# Nanobody edits against holo-[acyl-carrier-protein] synthase

Target, holo-[acyl-carrier-protein] synthase from Spirochaetota: MIFGIGTDIAEVCRFEKWVKNPDMFMRFFNSAEIMEGGNISARCQHYAVRFAAKEAFSKALGTGIAFDLKDVFITNEPGGKPVLNVQGTAKKLLEEKAGLGYNIHVSLSHEKEYALAFVIIETDIKTDAEENEGIWL

Starting nanobody, numbered sequentially along the chain: QVQLVESGGGLVQAGGSLRLSCAASRSISDLLIMGWYRQAPGKQRELVADILRNGDTKYADSVKGRFTIARDNAKNTAYLQMNSLKPEDTAVYYCNADPLYLSGPELWGQGTQVTVSS

Folding the sequences together gives this model.
Amino acid sequence: MIFGIGTDIAEVCRFEKWVKNPDMFMRFFNSAEIMEGGNISARCQHYAVRFAAKEAFSKALGTGIAFDLKDVFITNEPGGKPVLNVQGTAKKLLEEKAGLGYNIHVSLSHEKEYALAFVIIETDIKTDAEENEGIWL
Amino acid sequence: QVQLVESGGGLVQAGGSLRLSCAASRSISDLLIMGWYRQAPGKQRELVADILRNGDTKYADSVKGRFTIARDNAKNTAYLQMNSLKPEDTAVYYCNADPLYLSGPELWGQGTQVTVSS
């Protein structure tokens, strides 16, 4: 069952000032998301789409950014498929809102000027009768 | 069009204090980052201080211990308290903000002059 859906678009060029001041990335990005090397355009796209993913997650959760941004981060499976990971304050908030039986789906896209992220939060919501009786089906 | 409106600049003697304010010209969505940059003649614009929506702050090394940034999220307003001012702090100070959900444009003020005389 879909708990929430979120999308976000970010202008890639807005990250140029952060590429030129790399300490800013450590304020918003998990260490797993830090890109070492690459040209300015590639680095801006990398961070723009990952920032868009954090914002899309906050919209899917329905809370806005009420958690540490470093607690929501993208990793890639072998072959490049993005995975949205949640830990710490973001995980606590997610469990509070969606329960323990959640799944998170993410799709990322970018071009030269824009980055887009799309997030779906699924949940295994028990019916009120099942939950009140303490029965799992 | 939404713009940032700065106030509080002016001429002050070395060792004095000023308080800058920055607010959106009308109500807008929450802002992720609010902050201050400054630019002295012939120099590059530099970050002075910023503050995230969650209260996390960053200061340039040259102003640590003398300047304090604060924000009122309900009003999307930031304040820069500048104490123990030095002639080296003379610059045009620009308010800067990034909207929540970076889908909107980055916002800049028009700048306010701060002049610190010896």
């Amino acid at each position: 069952m879909i708990f929430g859906i979120g999308t976000d678009i970010a202008e890639v060029c807005r990250f140029e000032k952060w590429v030129k001041n790399p300490d800013m990335f450590m304020r918003f990005f998990n260490s797993a998301e830090i890109m070492e090397g690459g040209n300015i355009s590639a680095r801006c796209q990398h961070y723009a789409v990952r920032f868009a993913a954090k914002e899309a997650f906050s919209k899917a959760l329905g809370t806005g950014i009420a958690f540490d941004l470093k607690d929501v981060f993208i990793t890639n499976e072998p072959g490049g498929k993005p995975v949205l990971n949640v830990q710490g304050t973001a995980k606590k908030l997610l469990e509070e809102k969606a329960g323990l039986g959640y799944n998170i789906h993410v799709s990322l896209s970018h071009e030269k000027e824009y980055a887009l992220a799309f997030v779906i939060i699924e949940t295994d919501i028990k019916t009120d009768a099942e939950e009140n009786e303490g029965i799992w089906l | 069009q939404v713009q940032l409106v700065e106030s509080g600049g002016g001429l002050v003697q070395a060792g004095g204090s000023l308080r800058l304010s920055c607010a959106a010209s009308r109500s807008i969505s929450d802002l992720l980052i609010m902050g201050w940059y400054r630019q002295a003649p012939g120099k590059q614009r530099e970050l002075v201080a910023d503050i995230l929506r969650n209260g996390d702050t960053k200061y340039a090394d040259s102003v640590k211990g003398r300047f304090t940034i604060a924000r009122d999220n309900a009003k999307n307003t930031a304040y820069l308290q500048m104490n123990s001012l030095k002639p080296e702090d003379t610059a045009v100070y620009y308010c800067n903000a990034d909207p929540l959900y970076l889908s909107g444009p980055e916002l800049w003020g028009q700048g306010t002059q701060v002049t610190v005389s010896s």

All structures and outcomes below were computed, not measured, and remain unverified predictions.

## Round 1: I33->L + N96->L

The I33->L + N96->L variant's predicted affinity fell below that of the incumbent, the starting design. In CDR1, I33 had packed against target W18 and F28, while N96 in CDR3 had hydrogen-bonded to target K17. Leucine cannot supply that bond, but the variant had no reliable pose to show which edit mattered.

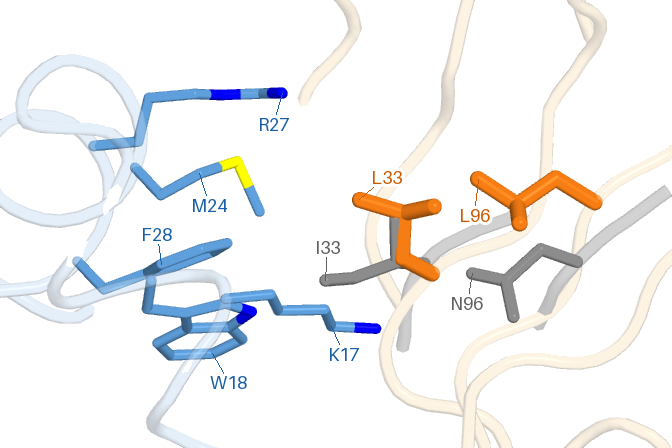
I33->L + N96->L near target K17, W18 and F28, with old side chains gray, new ones orange and target residues blue. Dashes in these pictures mark polar contacts in a single prediction; only those that persist from model to model count as bonds in the text.

## Round 2: L52->Q + D56->N

L52->Q + D56->N lowered predicted affinity. In CDR2, L52 had rested on target R27 and F28, and D56 had formed a salt bridge with R27. Removing a negative charge beside the arginine may have contributed, though the variant's placement was uncertain.

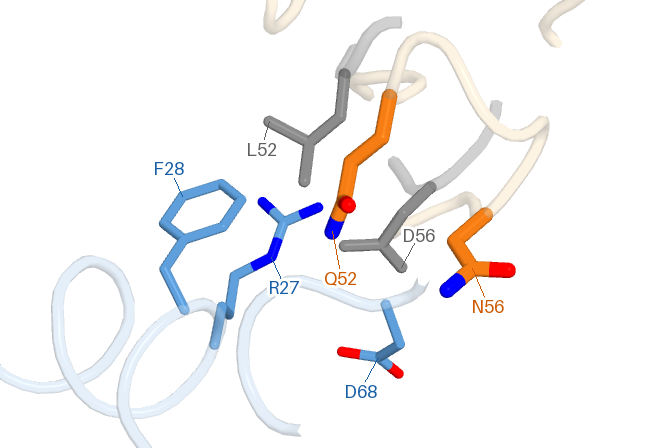
L52->Q + D56->N with target R27 and F28.

## Round 3: N96->L + S103->D

For N96->L + S103->D, modelled binding weakened, and no dependable pose emerged. Binder N96 again lost the amide that had bonded to target K17. S103 in CDR3 had only grazed target I9 and R14, so the old contacts said little about aspartate there.

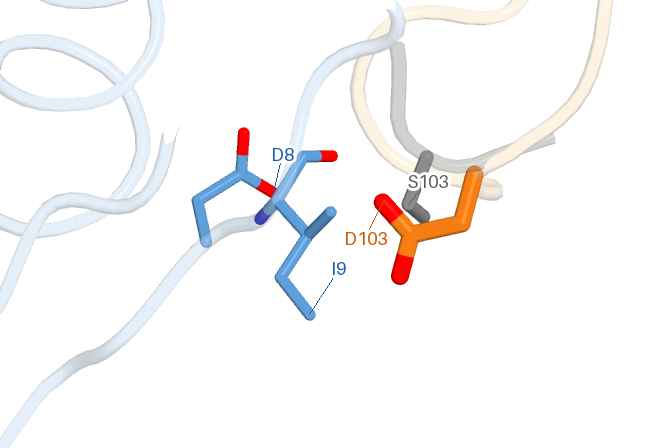
S103->D near target D8 and I9, with the variant laid onto the earlier design's pose.

## Round 4: L102->V + E106->K

With L102->V + E106->K, the complex was predicted to form far less readily. In CDR3, L102 had packed against target R14, F15 and F51, its backbone bonding to R14 and E55, and E106 had paired with target K17. Valine's shorter reach and repulsion between lysines were both plausible causes, but the pose was unresolved.

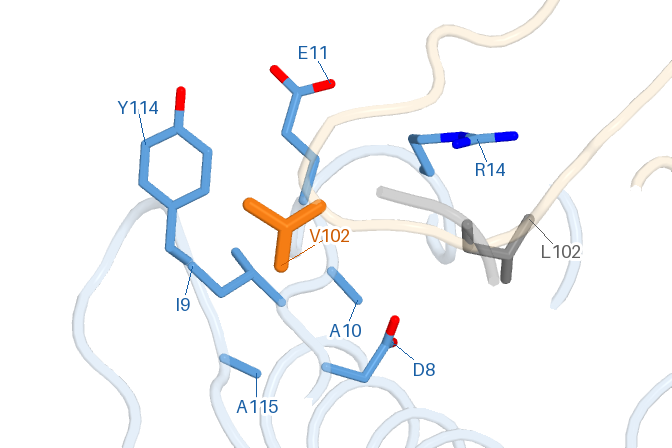
L102->V near target I9, E11 and R14, with the variant laid onto the earlier design's pose.

## Round 5: L52->S

The L52->S variant's affinity probably stayed level with the incumbent's, and the edit was not kept. Serine still touched target F28, although binder positions 52 and 58 both lost their packing on target R27. Binder L32 gained contact with target W18. A large hydrophobic side chain thus appeared dispensable at 52.

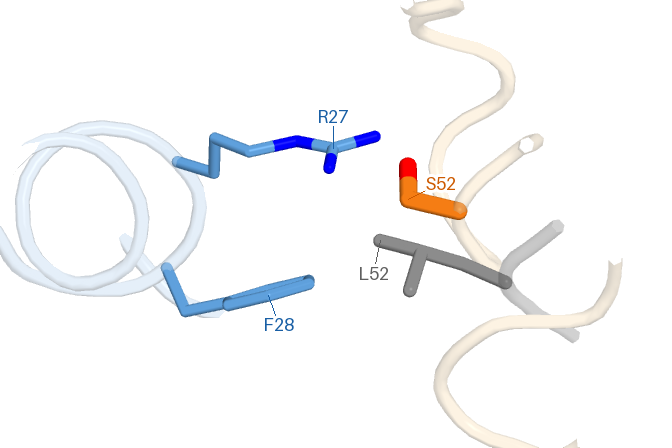
L52->S with target R27 and F28.

## Round 6: L102->R + E106->D

Predicted affinity went down with L102->R + E106->D, which could not be placed confidently. Arginine put a positive charge where binder L102 had met target R14, F15 and F51, a likely mismatch. Aspartate preserved the charge that had paired with target K17, but its separate effect was unknown.

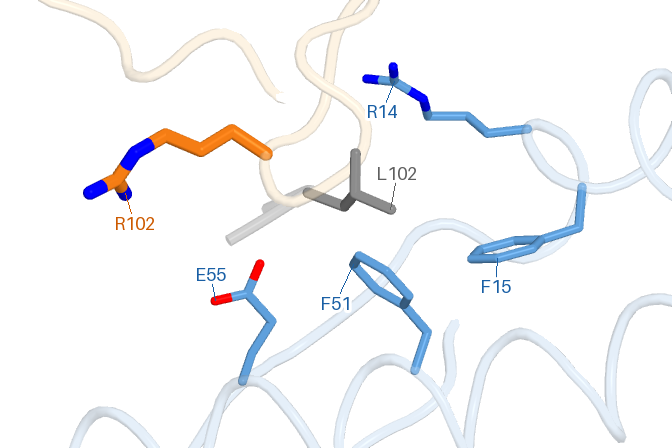
L102->R with target R14, F15, F51 and E55.

## Round 7: L100->S

For L100->S, computed binding strength declined. This CDR3 position exchanged packing on target I65 for a hydrogen bond to target E55. The new bond, which must compete with water, apparently did not repay the lost hydrophobic contact.

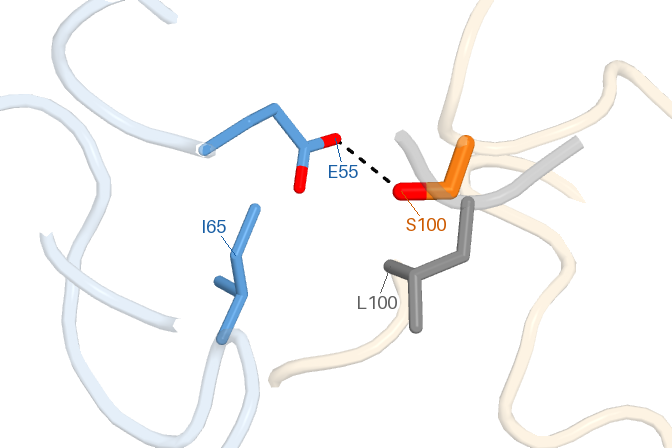
L100->S with target E55 and I65.

## Round 8: L52->Q + Y101->L

After L52->Q + Y101->L, the complex was expected to form less readily, and its geometry was uncertain. Y101 in CDR3 had lain against target E55 and K59. Since binder position 52 had tolerated serine, loss of the aromatic ring was a reasonable suspect, although glutamine was never tested alone.

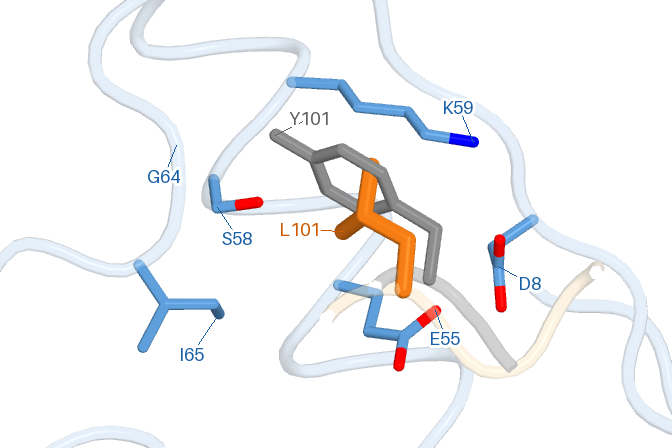
Y101->L with target E55, S58, K59 and I65.

## Round 9: L52->D

The L52->D variant's predicted affinity rose above the incumbent's, and it became the new incumbent. Aspartate retained leucine's contacts with target R27 and F28 and added a salt bridge to R27, while binder D56 lost its own. Binder K58 moved from R27 to pair with target D23, L32 and I33 gained packing on target W18 and M24 respectively, and L102 lost packing on target R14. Given serine's neutral result, the benefit probably came from charge.

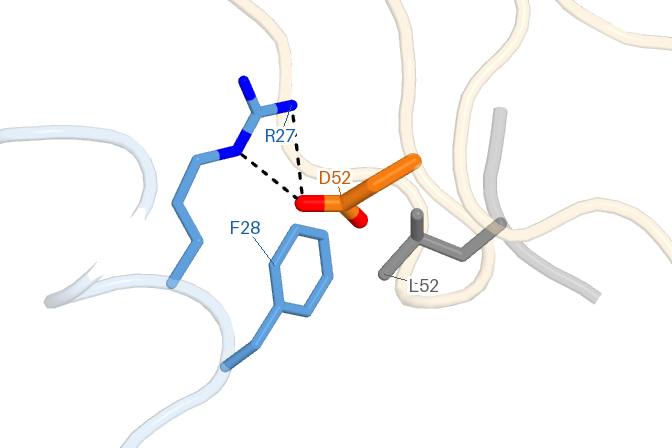
L52->D with target R27 and F28.

## Round 10: K58->Y + E106->D

K58->Y + E106->D raised predicted affinity, and both edits were carried forward. In CDR2, Y58 gave up lysine's bonds to target N21 and D23 and only brushed target R27. The shorter D106 kept the salt bridge to target K17 and packed against K17 and R14.

Elsewhere, binder Y37, L47 and R53 reached target K17, M24 and I65 respectively, while L32, I33 and L102 lost some packing. Neither edit could be credited alone, though the result suggested that L102->R had been the liability in round 6.

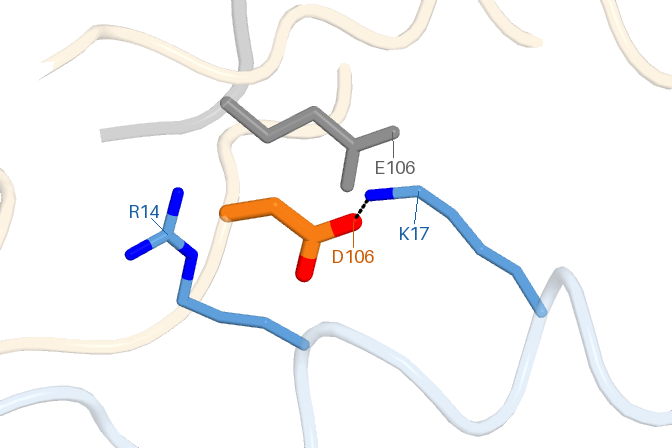
E106->D with target R14 and K17.

## Round 11: N96->Y + L100->H

For N96->Y + L100->H, modelled binding weakened sharply, with no trustworthy pose. Binder N96 had packed against target K17, and L100 against target I65. Tyrosine may have crowded the first site, while histidine, like serine before it, made the second more polar.

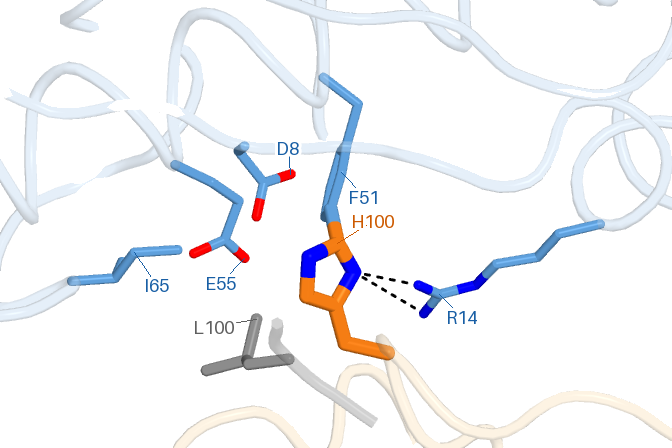
L100->H with target R14, F51, E55 and I65.

## Round 12: I33->T + Y101->I

With I33->T + Y101->I, the complex was predicted to form far less readily. Binder T33 preserved the contact with target F28. In the incumbent, Y101 had packed against target E55 and K59 and hydrogen-bonded to E55, S58 and the I65 backbone, whereas I101 only skimmed R14 and E55. That loss was the likelier cause, although the edits were not separated.

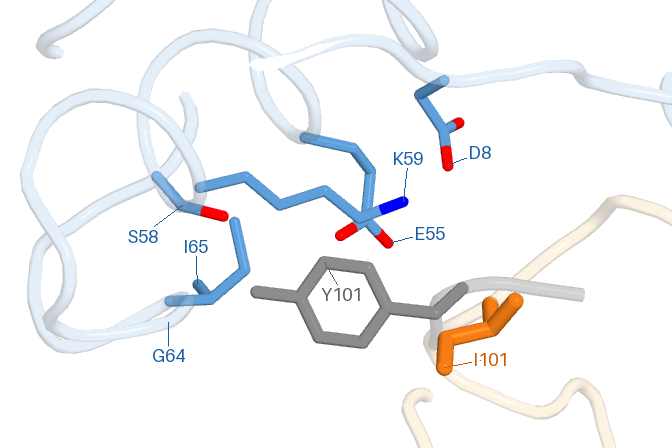
Y101->I with target E55, S58, K59 and I65.

## Round 13: L31->F + D50->G

The L31->F + D50->G variant's predicted affinity exceeded the incumbent's, and both edits were retained. Position 31 in CDR1 made no lasting target contact before or after. G50 in CDR2 surrendered a salt bridge to target R27 and lay lightly against target M24. Binder L32 gained packing on target W18 and L69, and I33 on M24, while P99 and W108 lost contacts. Removing the side chain at 50 may have let the hydrophobic surfaces settle together, but F31 could also have contributed indirectly.

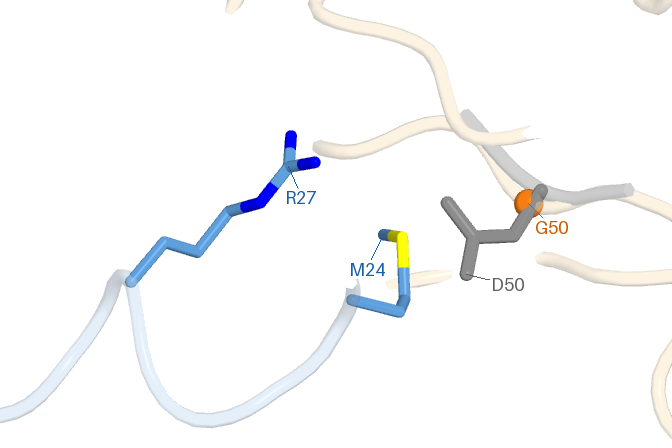
D50->G with target M24 and R27.

## Round 14: L32->I + Y58->L

Predicted affinity dropped with L32->I + Y58->L. Binder L32 had reached target W18, F28, F51 and L69, but isoleucine kept only F28 and L69. L58 retained the contacts that tyrosine now made with target D23 and M24, and added R27. The losses pointed toward isoleucine's different branching as the problem, without proving it.

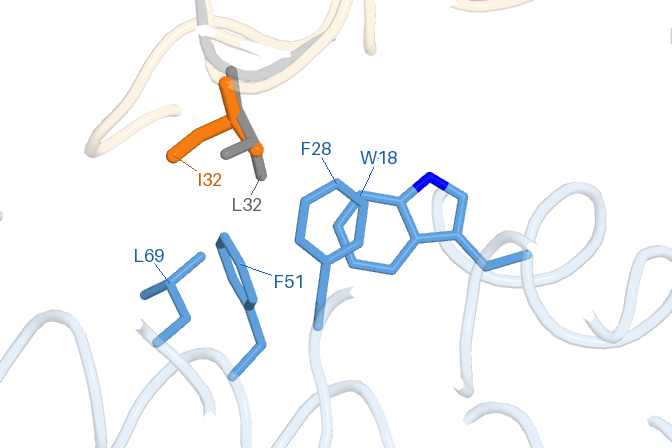
L32->I with target W18, F28, F51 and L69.

## Round 15: G50->N

For G50->N, computed binding strength diminished. Asparagine hydrogen-bonded to target R27, yet binder L47 and Y58 lost target M24, and I33 lost target F25. This single edit supported the inference that a side chain at 50 obstructed neighbouring packing.

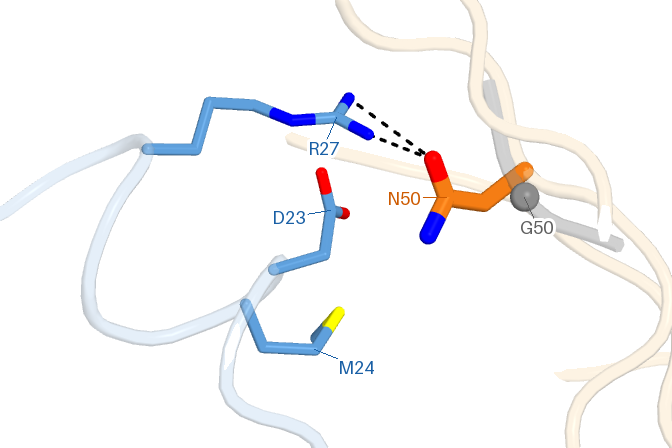
G50->N with target D23, M24 and R27.

## Round 16: G50->Y + Y101->A

After G50->Y + Y101->A, the complex was expected to form much less readily. Binder Y50 packed on target M24 and R27 and bonded to R27, but I33 and Y58 again lost target F25 and M24. Binder A101 kept only a faint contact with target E55, in place of tyrosine's packing and hydrogen bonds. Both edits probably contributed.

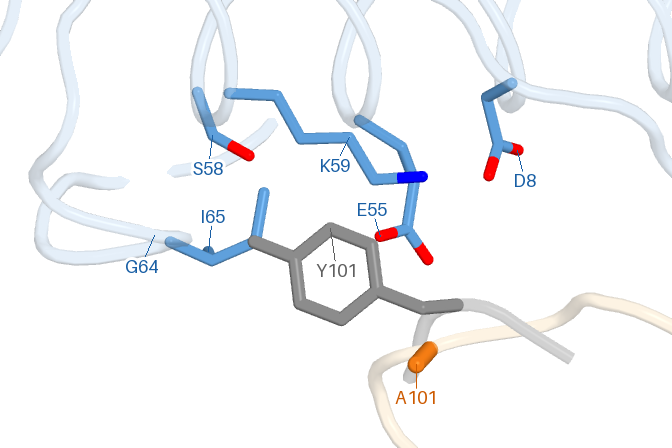
Y101->A with target E55, S58, K59 and I65.

## Round 17: L32->Y + P99->W

The L32->Y + P99->W variant's predicted affinity fell far below the incumbent's. Binder Y32 kept target L69 but lost W18, F28 and F51, suggesting that it fitted that patch poorly. W99, like proline, scarcely met target R14. Replacing proline may also have disturbed CDR3, where Y101 lost its bond to the target I65 backbone and S103 left target I9.

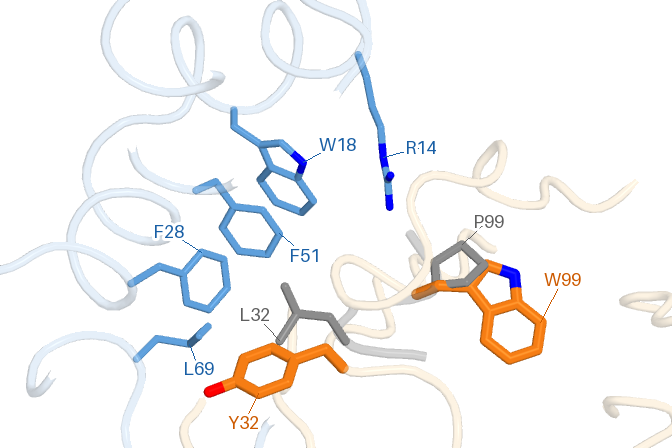
L32->Y + P99->W with target R14, W18, F28, F51 and L69.

## Final design

The best design came from round 13 and carried L31->F + D50->G + L52->D + K58->Y + E106->D. It was predicted to bind far better than the start, with a confidently modelled interface.

Final sequence: QVQLVESGGGLVQAGGSLRLSCAASRSISDFLIMGWYRQAPGKQRELVAGIDRNGDTYYADSVKGRFTIARDNAKNTAYLQMNSLKPEDTAVYYCNADPLYLSGPDLWGQGTQVTVSS

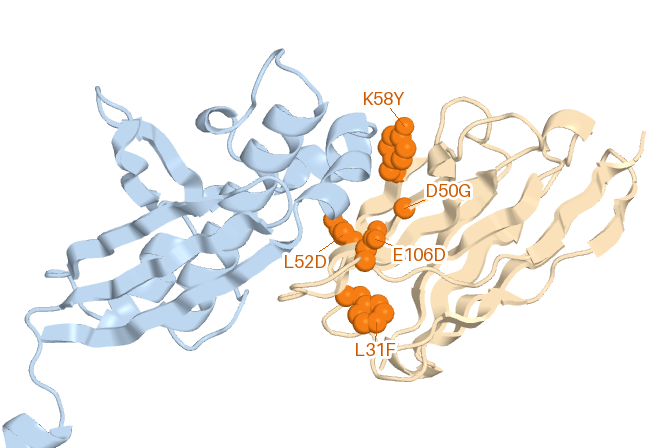
The final complex, with the target pale blue, the binder pale orange and side chains that differ from the start as orange spheres.

## What the target wants from a binder

The predictions favored close hydrophobic packing flanked by acidic side chains. Binder L32 covered target W18, F28, F51 and L69, and I33 covered M24, F25 and F28. Glycine at 50 appeared to leave room for this packing and for binder L47 and Y58 to meet target M24. Aspartate suited binder position 52, opposite target R27, while D98 paired with target R14 and K17, and D106 with K17.

In CDR3, the models favored leucine at 100 against target I65, tyrosine at 101 against target E55, S58 and K59, leucine at 102 against target R14, and asparagine at 96 beside target K17.

They argued against a side chain at 50 and a small polar residue at 100, even where these added a hydrogen bond. On weaker evidence from paired edits, they also discouraged replacing binder L32, N96, Y101 or L102, or placing a positive charge at 102 or 106, near the target's basic R14 and K17.